Side-chain replacements in a minibinder modelled against ClpS

The target was the ATP-dependent Clp protease adapter protein ClpS from Spirochaeta thermophila.

Target sequence: MEDIAAREGTVAEEWTPLFEEEEAVEEETEVSEPEMYWVVLLNDDFTPMEFVVDILVDIFHKDRVEATKIMLTVHRTGKGKVATYPYDIAVTKVAQVHRRAREAGHPLRCTVEKA

Starting binder sequence: NEFFESESEEERIVRLVLLIFARLMESDDEDAVFREFGITKEQLEEYIKRFWKYMDEHRGSDEALDLLMEAVEEEQ

In silico complex, binder last:
């Protein structure tokens, strides 16, 4: 019969929803809002501020005006909230920041906090 | 009154960027600030690039940050 194999061969996203429960197929919209998390940049005395602006533009897709405002907030207050994402995406963004910063030799840190 | 030292166009852009960010950091309405200064976001992005270029070439990036922070904290 055609359990999964039938046509399937191939559908990656299909494998997720259906075996969790049958209502989920259309209830997926109901489950819906994931918890959101802020990605937060932390200040340090060594990372060049232009680098911080570039990170905000490149990884977080901020325009330069907003990136500059966030950079100034980070410097002034010790930290700055950048954007919210679902948890897995927020963690991925943090990893991207750390990788880019370490490749450039900077100690810039970024963390996640519940929105 | 540091007396008039012949400011270049780029030095005037530096001061304009400082004034605009002093207002932007206090305001919840970015578009109102743009209207106040008669500038578009795109023009300001260009001026930000010119600000950093000028500062890097003539003053140093650490001074650029210091000037921005002083302008924002002084809130005039």
């Amino acid at each position: 019969m055609e359990d999964i194999a039938a046509r399937e061969g191939t559908v990656a996203e299909e494998w997720t929803p259906l075996f969790e429960e049958e209502e989920a197929v259309e209830e997926e919209t109901e489950v819906s809002e994931p918890e959101m998390y802020w990605v937060v940049l932390l200040n340090d005395d060594f990372t060049p501020m232009e680098f911080v602006v570039d990170i905000l533009v490149d990884i977080f897709h901020k325009d330069r005006v907003e990136a500059t405002k966030i950079m100034l907030t980070v410097h002034r207050t010790g930290k700055g909230k950048v954007a919210t994402y679902p948890y897995d995406i927020a963690v991925t963004k943090v990893a991207q920041v750390h990788r880019r910063a370490r490749e450039a030799g900077h100690p810039l840190r970024c963390t996640v906090e519940k929105a | 009154n540091e007396f008039f030292e012949s400011e270049s166009e780029e030095e005037r852009i530096v001061r304009l960027v400082l004034l605009i960010f002093a207002r932007l950091m206090e305001s919840d309405d970015e578009d109102a600030v743009f209207r106040e200064f008669g500038i578009t976001k795109e023009q300001l992005e260009e001026y930000i690039k010119r600000f950093w270029k000028y500062m890097d070439e003539h003053r140093g990036s650490d001074e650029a940050l210091d000037l921005l922070m002083e302008a924002v904290e002084e809130e005039q």

All structures and effects on binding described here came from computational prediction, not from laboratory measurement.

The first candidate, L24→E, probably left the binder holding the target less tightly than the starting design did. In the binder's first helix, L24 had rested against target K69, and the glutamate kept that contact and added a salt bridge. However, binder M25 lost target K69 and L72, and binder K41 no longer packed against target D63. New packing by binder I48 and F51 and the exposed ion pair apparently did not compensate, so the starting design remained the baseline.

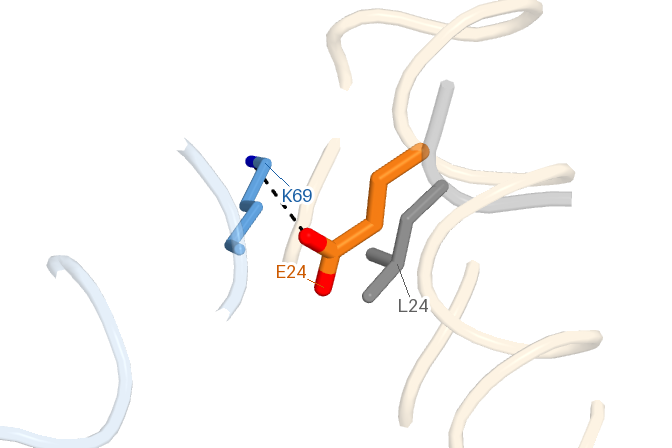
L24→E beside target K69, with the old binder laid onto the new pose, the old side chain in gray, the new one in orange and target residues in blue. The close-ups each come from a single predicted structure, whose polar contacts are dashed; only those that persist from model to model count as bonds in the text.

L24→Y + M25→L + E30→F was predicted to be strongly unfavorable for binding. Y24 traded packing against target K69 for a backbone hydrogen bond, and L25 kept K69 but lost target L72. In the second helix, F30 reached target V65 and removed a negative charge near target D63 and E66. Poorer nonpolar cover of K69 and L72 may have outweighed that relief, although no replacement could be blamed individually.

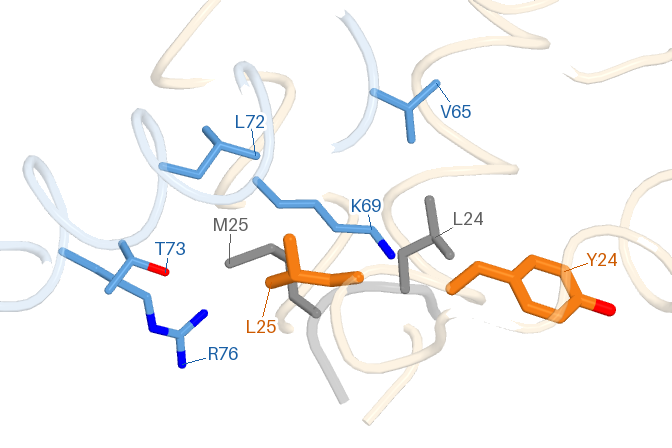
L24→Y and M25→L with target V65, K69, L72, T73 and R76.

Introducing V72→F gave an improvement in predicted binding. In the binder's fourth helix, valine had only grazed target L72 and R76, whereas the larger ring settled against L72, plausibly filling space that valine left open. Binder W52 also gained target V53 and a hydrogen bond to T68, while a few contacts elsewhere lapsed, including that of binder M25 with target L72. This candidate became the baseline.

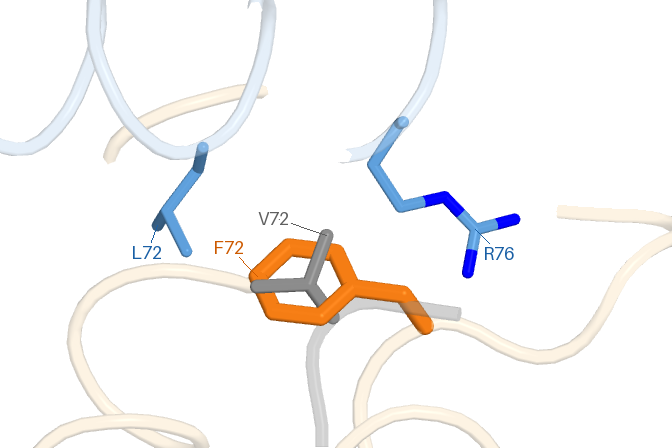
V72→F with target L72 and R76.

The R59→L change hurt predicted binding and was not kept. From a binder loop, arginine had hydrogen-bonded to the backbone of target D44 and T47 and lain against D45 and M49. Leucine made no lasting contact. It is shorter and has no side-chain hydrogen-bond donor, which probably made it a poor partner for this stretch of target backbone.

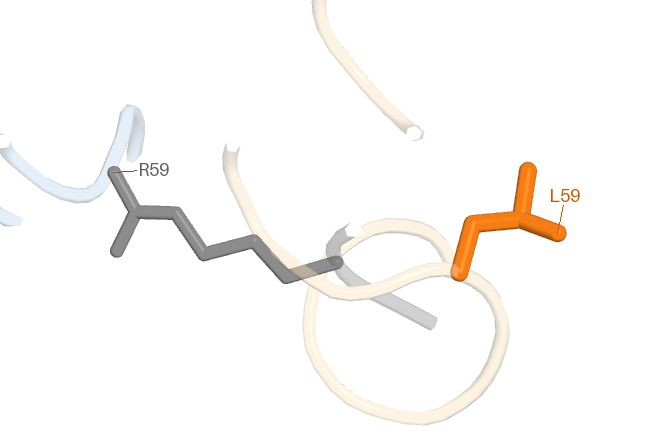
R59→L, with the old binder laid onto the new pose and no target residue near enough to draw.

With F21→A + K49→D + W52→L, modelled binding improved over the baseline. In the third helix, K49 had placed a positive charge beside target R64, and aspartate formed a salt bridge there instead, though it lay near target E50. L52 kept the tryptophan's contacts with target M49, E50 and V53 but gave up T68, M71 and L72. A21 only brushed target L72, where phenylalanine had covered V65, T68, K69 and L72.

Meanwhile, binder L18, L24 and L68 gained contacts with target L72, K69 and M49, respectively, and binder R59 lost its bond to target D44. Better charge matching and a closer fit after the removal of bulky rings were both plausible causes, but the comparison did not separate them. All three replacements entered the baseline.

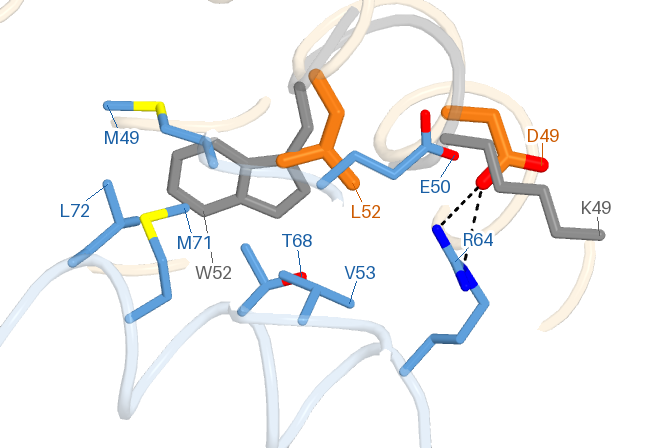
W52→L and K49→D with target M49, E50, V53, R64, T68, M71 and L72.

The reversal L52→W probably left the binder holding the target far less tightly. Leucine had sat against target M49, E50 and V53, and with tryptophan the model could not place the binder reliably. Tryptophan had been accommodated alongside binder F21 and K49, so its size alone was not the explanation. The preference for leucine appeared to depend on the surrounding replacements.

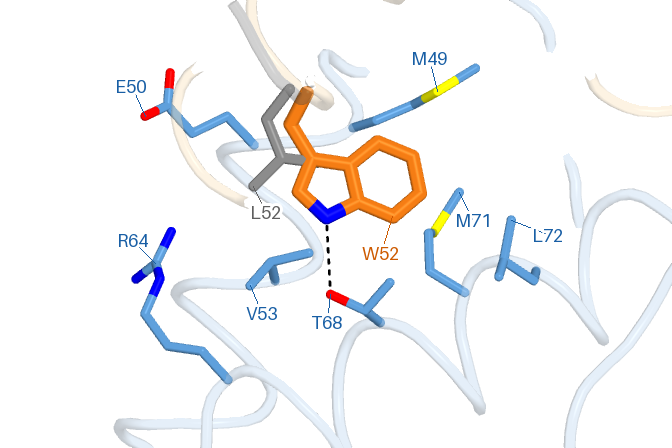
L52→W with target M49, E50, V53, R64, T68, M71 and L72.

S8→G + E11→R + V33→T was predicted to be neutral for binding. These positions, in a loop and the first two helices, had no persistent contact with the target before or after. Binder D28 gained a salt bridge to target K69, while binder E30 came near the like-charged target E66, with no evident net effect. The baseline was retained.

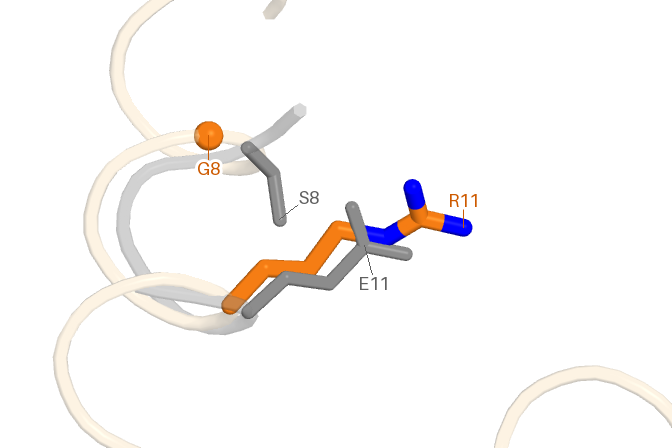
S8→G and E11→R, with no target residue near enough to draw.

Introducing S27→T + L65→D + M69→E produced no appreciable shift in predicted binding. Binder L65 and M69, in the fourth helix, had touched the target in the starting design but no longer did so steadily, which probably explained why acidic residues were tolerated. Loop position 27 also stayed clear of the target. Binder R59 gained a hydrogen bond to the backbone of target F46, but the candidate was not adopted.

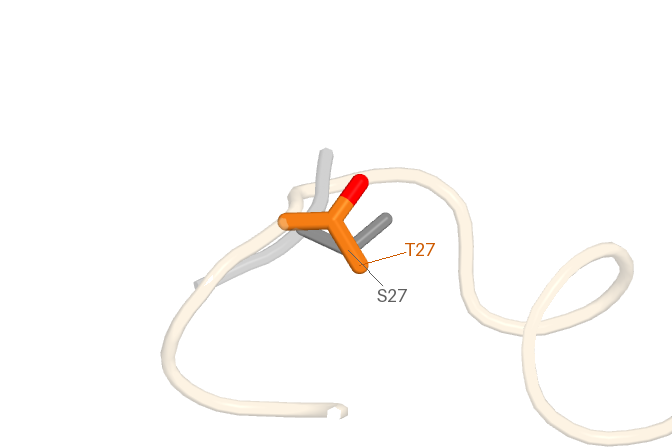
S27→T, with no target residue in drawing range.

The E30→M + F51→M + F72→M change hurt modelled binding. M30 made fuller contact with target V65 than glutamate had. However, M51 in the third helix lost the phenylalanine's contact with target L72 and only skimmed T68 and M71, while M72 kept target R76 but lost H75. Flexible methionines may have covered this target helix less well than rigid rings, and the baseline stood.

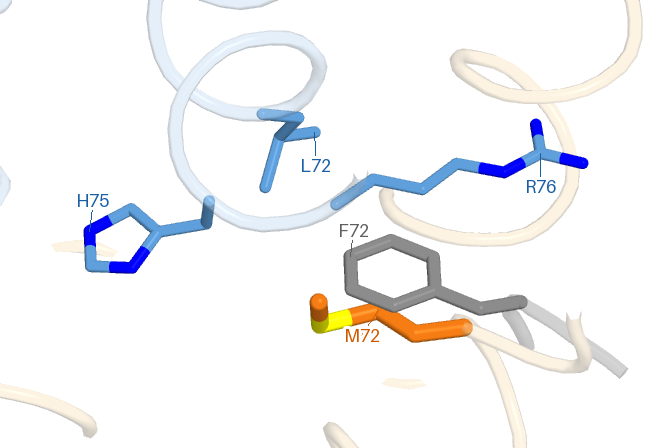
F72→M with target L72, H75 and R76.

With L24→D + M25→N + L44→V, predicted binding deteriorated sharply and the binder shifted on the target. The short polar residues at 24 and 25 largely abandoned target K69, and V44 in the third helix scarcely reached target V65, which leucine had covered. Binder K41 lost both V65 and its salt bridge to target D63. Together, the shorter side chains seemed unable to hold this side of the interface, despite new bonds from binder R59 to the target backbone.

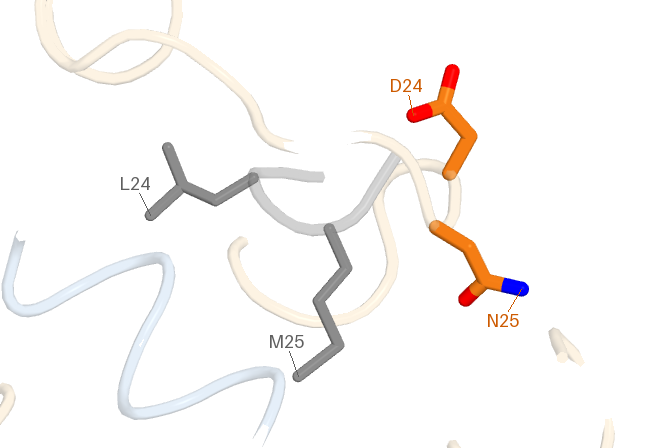
L24→D and M25→N, with the old binder laid onto the new pose and no target residue near enough to draw.

L19→K + L52→W + F72→V probably left the binder much more weakly attached, and no dependable arrangement of the complex emerged. Binder L19 had made no steady contact, but L52 had lain against target M49, E50 and V53, and F72 against target H75 and R76. Because L52→W alone had already had a similar effect, the contributions of the other two replacements could not be judged.

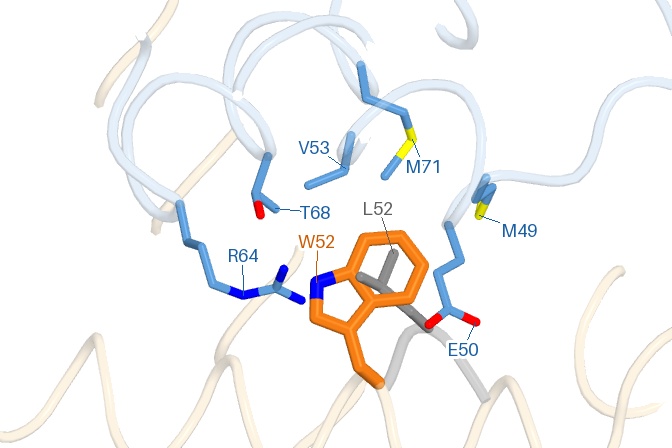
L52→W with target M49, E50, V53, R64, T68 and M71.

L44→W + D56→Y + F72→L was predicted to be highly unfavorable for binding. In the third helix, D56 had touched target P48 and M49 and hydrogen-bonded to the backbone of M49 and E50. A carboxylate is well suited to the free amide groups at the start of a helix, and tyrosine kept only the P48 contact. W44 still met target V65, while L72 of the binder kept target R76 but lost H75. The missing hydrogen bonds were a likely, though unisolated, cause.

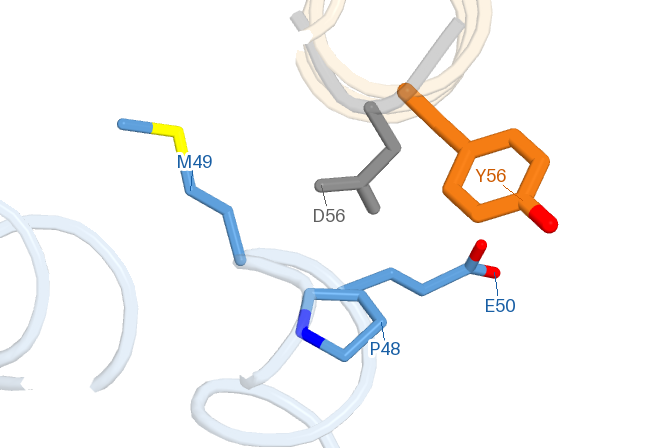
D56→Y with target P48, M49 and E50.

Introducing L24→E + E30→V + D56→F brought a steep decline in predicted binding. E24 stayed against target K69 with an added backbone hydrogen bond, and V30 lost a marginal contact with target V65. Like tyrosine, F56 touched only target P48 and gave up the bonds to the M49 and E50 backbone. This again suggested that the aspartate was valuable despite the nearby charge of E50, although L24→E had been unfavorable alone in the starting design and may have contributed.

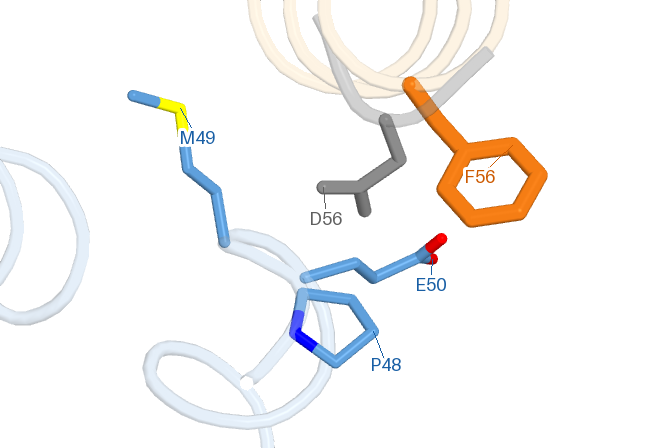
D56→F with target P48, M49 and E50.

The K41→R + M55→Q + F72→M change weakened predicted binding. In the third helix, R41 preserved the lysine's salt bridge to target D63 and its contact with V65, and Q55 remained against target M49. The clearest difference was at binder position 72, where methionine lost both target H75 and R76. That loss fitted a preference for phenylalanine, though placing a polar amide against M49 may also have carried a cost.

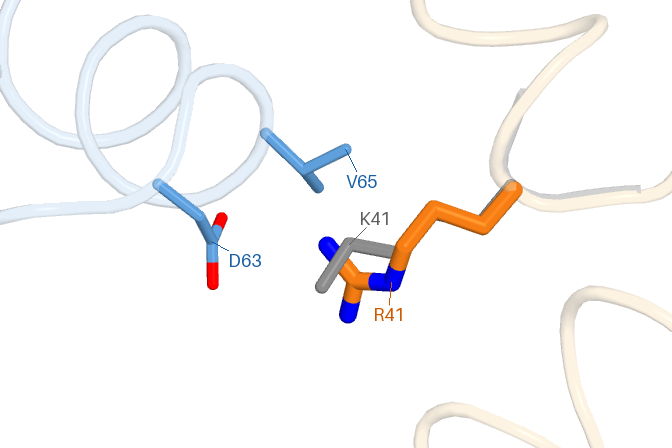
K41→R with target D63 and V65.

With I48→V + L52→K + L68→Y, predicted binding fell far below the baseline, and the binder's position became uncertain. Binder I48 had covered target V65 and T68, L52 had covered M49, E50 and V53, and binder L68 had also met M49. Shortening one side chain, charging another and enlarging the third could each have disturbed this largely nonpolar patch, but there were no reliable new contacts to distinguish them.

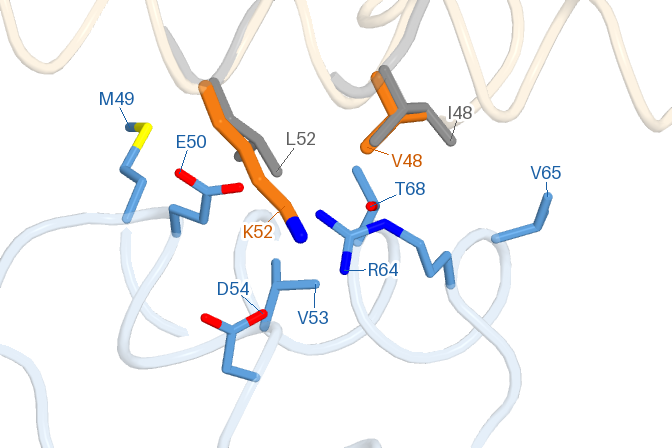
L52→K and I48→V, with the variant laid onto the earlier design's pose, beside target M49, E50, V53, D54, R64, V65 and T68.

M69→E alone probably left the binder holding the target about as tightly as before. Neither residue made lasting contact from this position in the fourth helix, consistent with its earlier tolerance of glutamate. A hydrogen bond from binder R59 to the backbone of target F46 reappeared without evident benefit, and the baseline was unchanged.

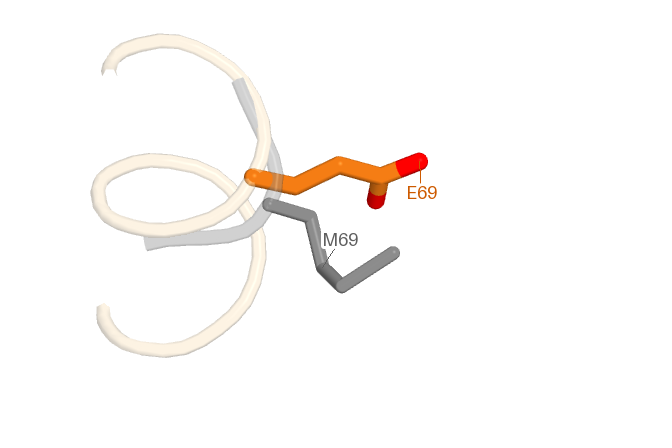
M69→E, with no target residue near enough to draw.

S27→T alone was predicted to be neutral for binding. Serine and threonine are both small and polar, and neither engaged the target from this loop. Binder R59 came to rest against target F46, but the replacement was not carried forward.

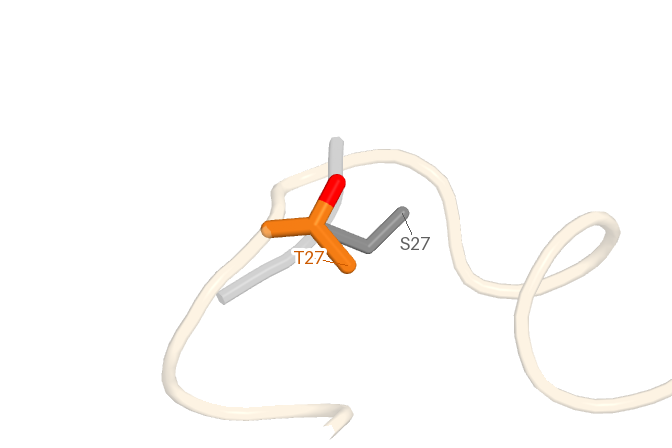
S27→T, with no target residue close enough to be shown.

The best design overall was therefore F21→A + K49→D + W52→L + V72→F. It was predicted to bind far better than the starting design, and its interface was modelled with confidence.

Final binder sequence: NEFFESESEEERIVRLVLLIAARLMESDDEDAVFREFGITKEQLEEYIDRFLKYMDEHRGSDEALDLLMEAFEEEQ

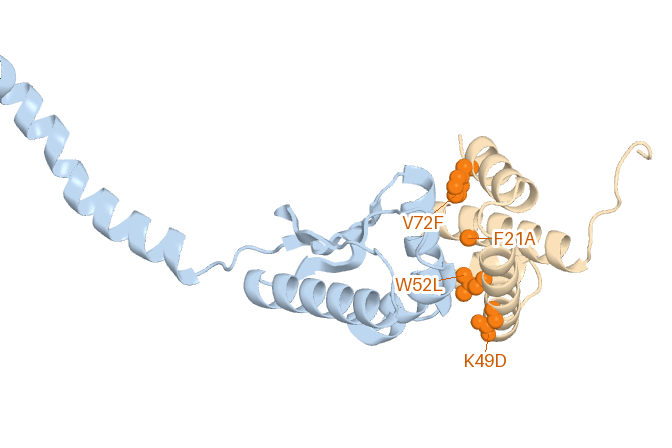
The whole final complex, with the target in pale blue, the binder in pale orange and side chains differing from the start as orange spheres.

Taken together, the predictions favored a binder that covered the target's helical surface with well-fitted nonpolar side chains. Binder L52, M55 and L68 gathered around target M49, with leucine strongly preferred to tryptophan at 52 once A21 and D49 were present. Binder L44 and I48 covered target V65, L18 and F51 met target L72, and L24 and M25 lay against target K69. At binder position 72, phenylalanine outperformed valine and ultimately rested against target H75 and R76.

The favored polar residues were a positive side chain at binder 41 for target D63, an aspartate at 49 for target R64, and an aspartate at 56 for the backbone of target M49 and E50. Arginine was preferred to leucine at 59, although it made no steady contact in the final model. Several of these preferences were inferred from combined replacements. On the same evidence, the changes to avoid were aromatic rings at 56, acidic residues at 24, tryptophan or lysine at 52 in the final design, and smaller or more flexible residues at 51 and 72. Replacements at binder positions 8, 11, 27, 33, 65 and 69, which lay outside the final interface, made little predicted difference.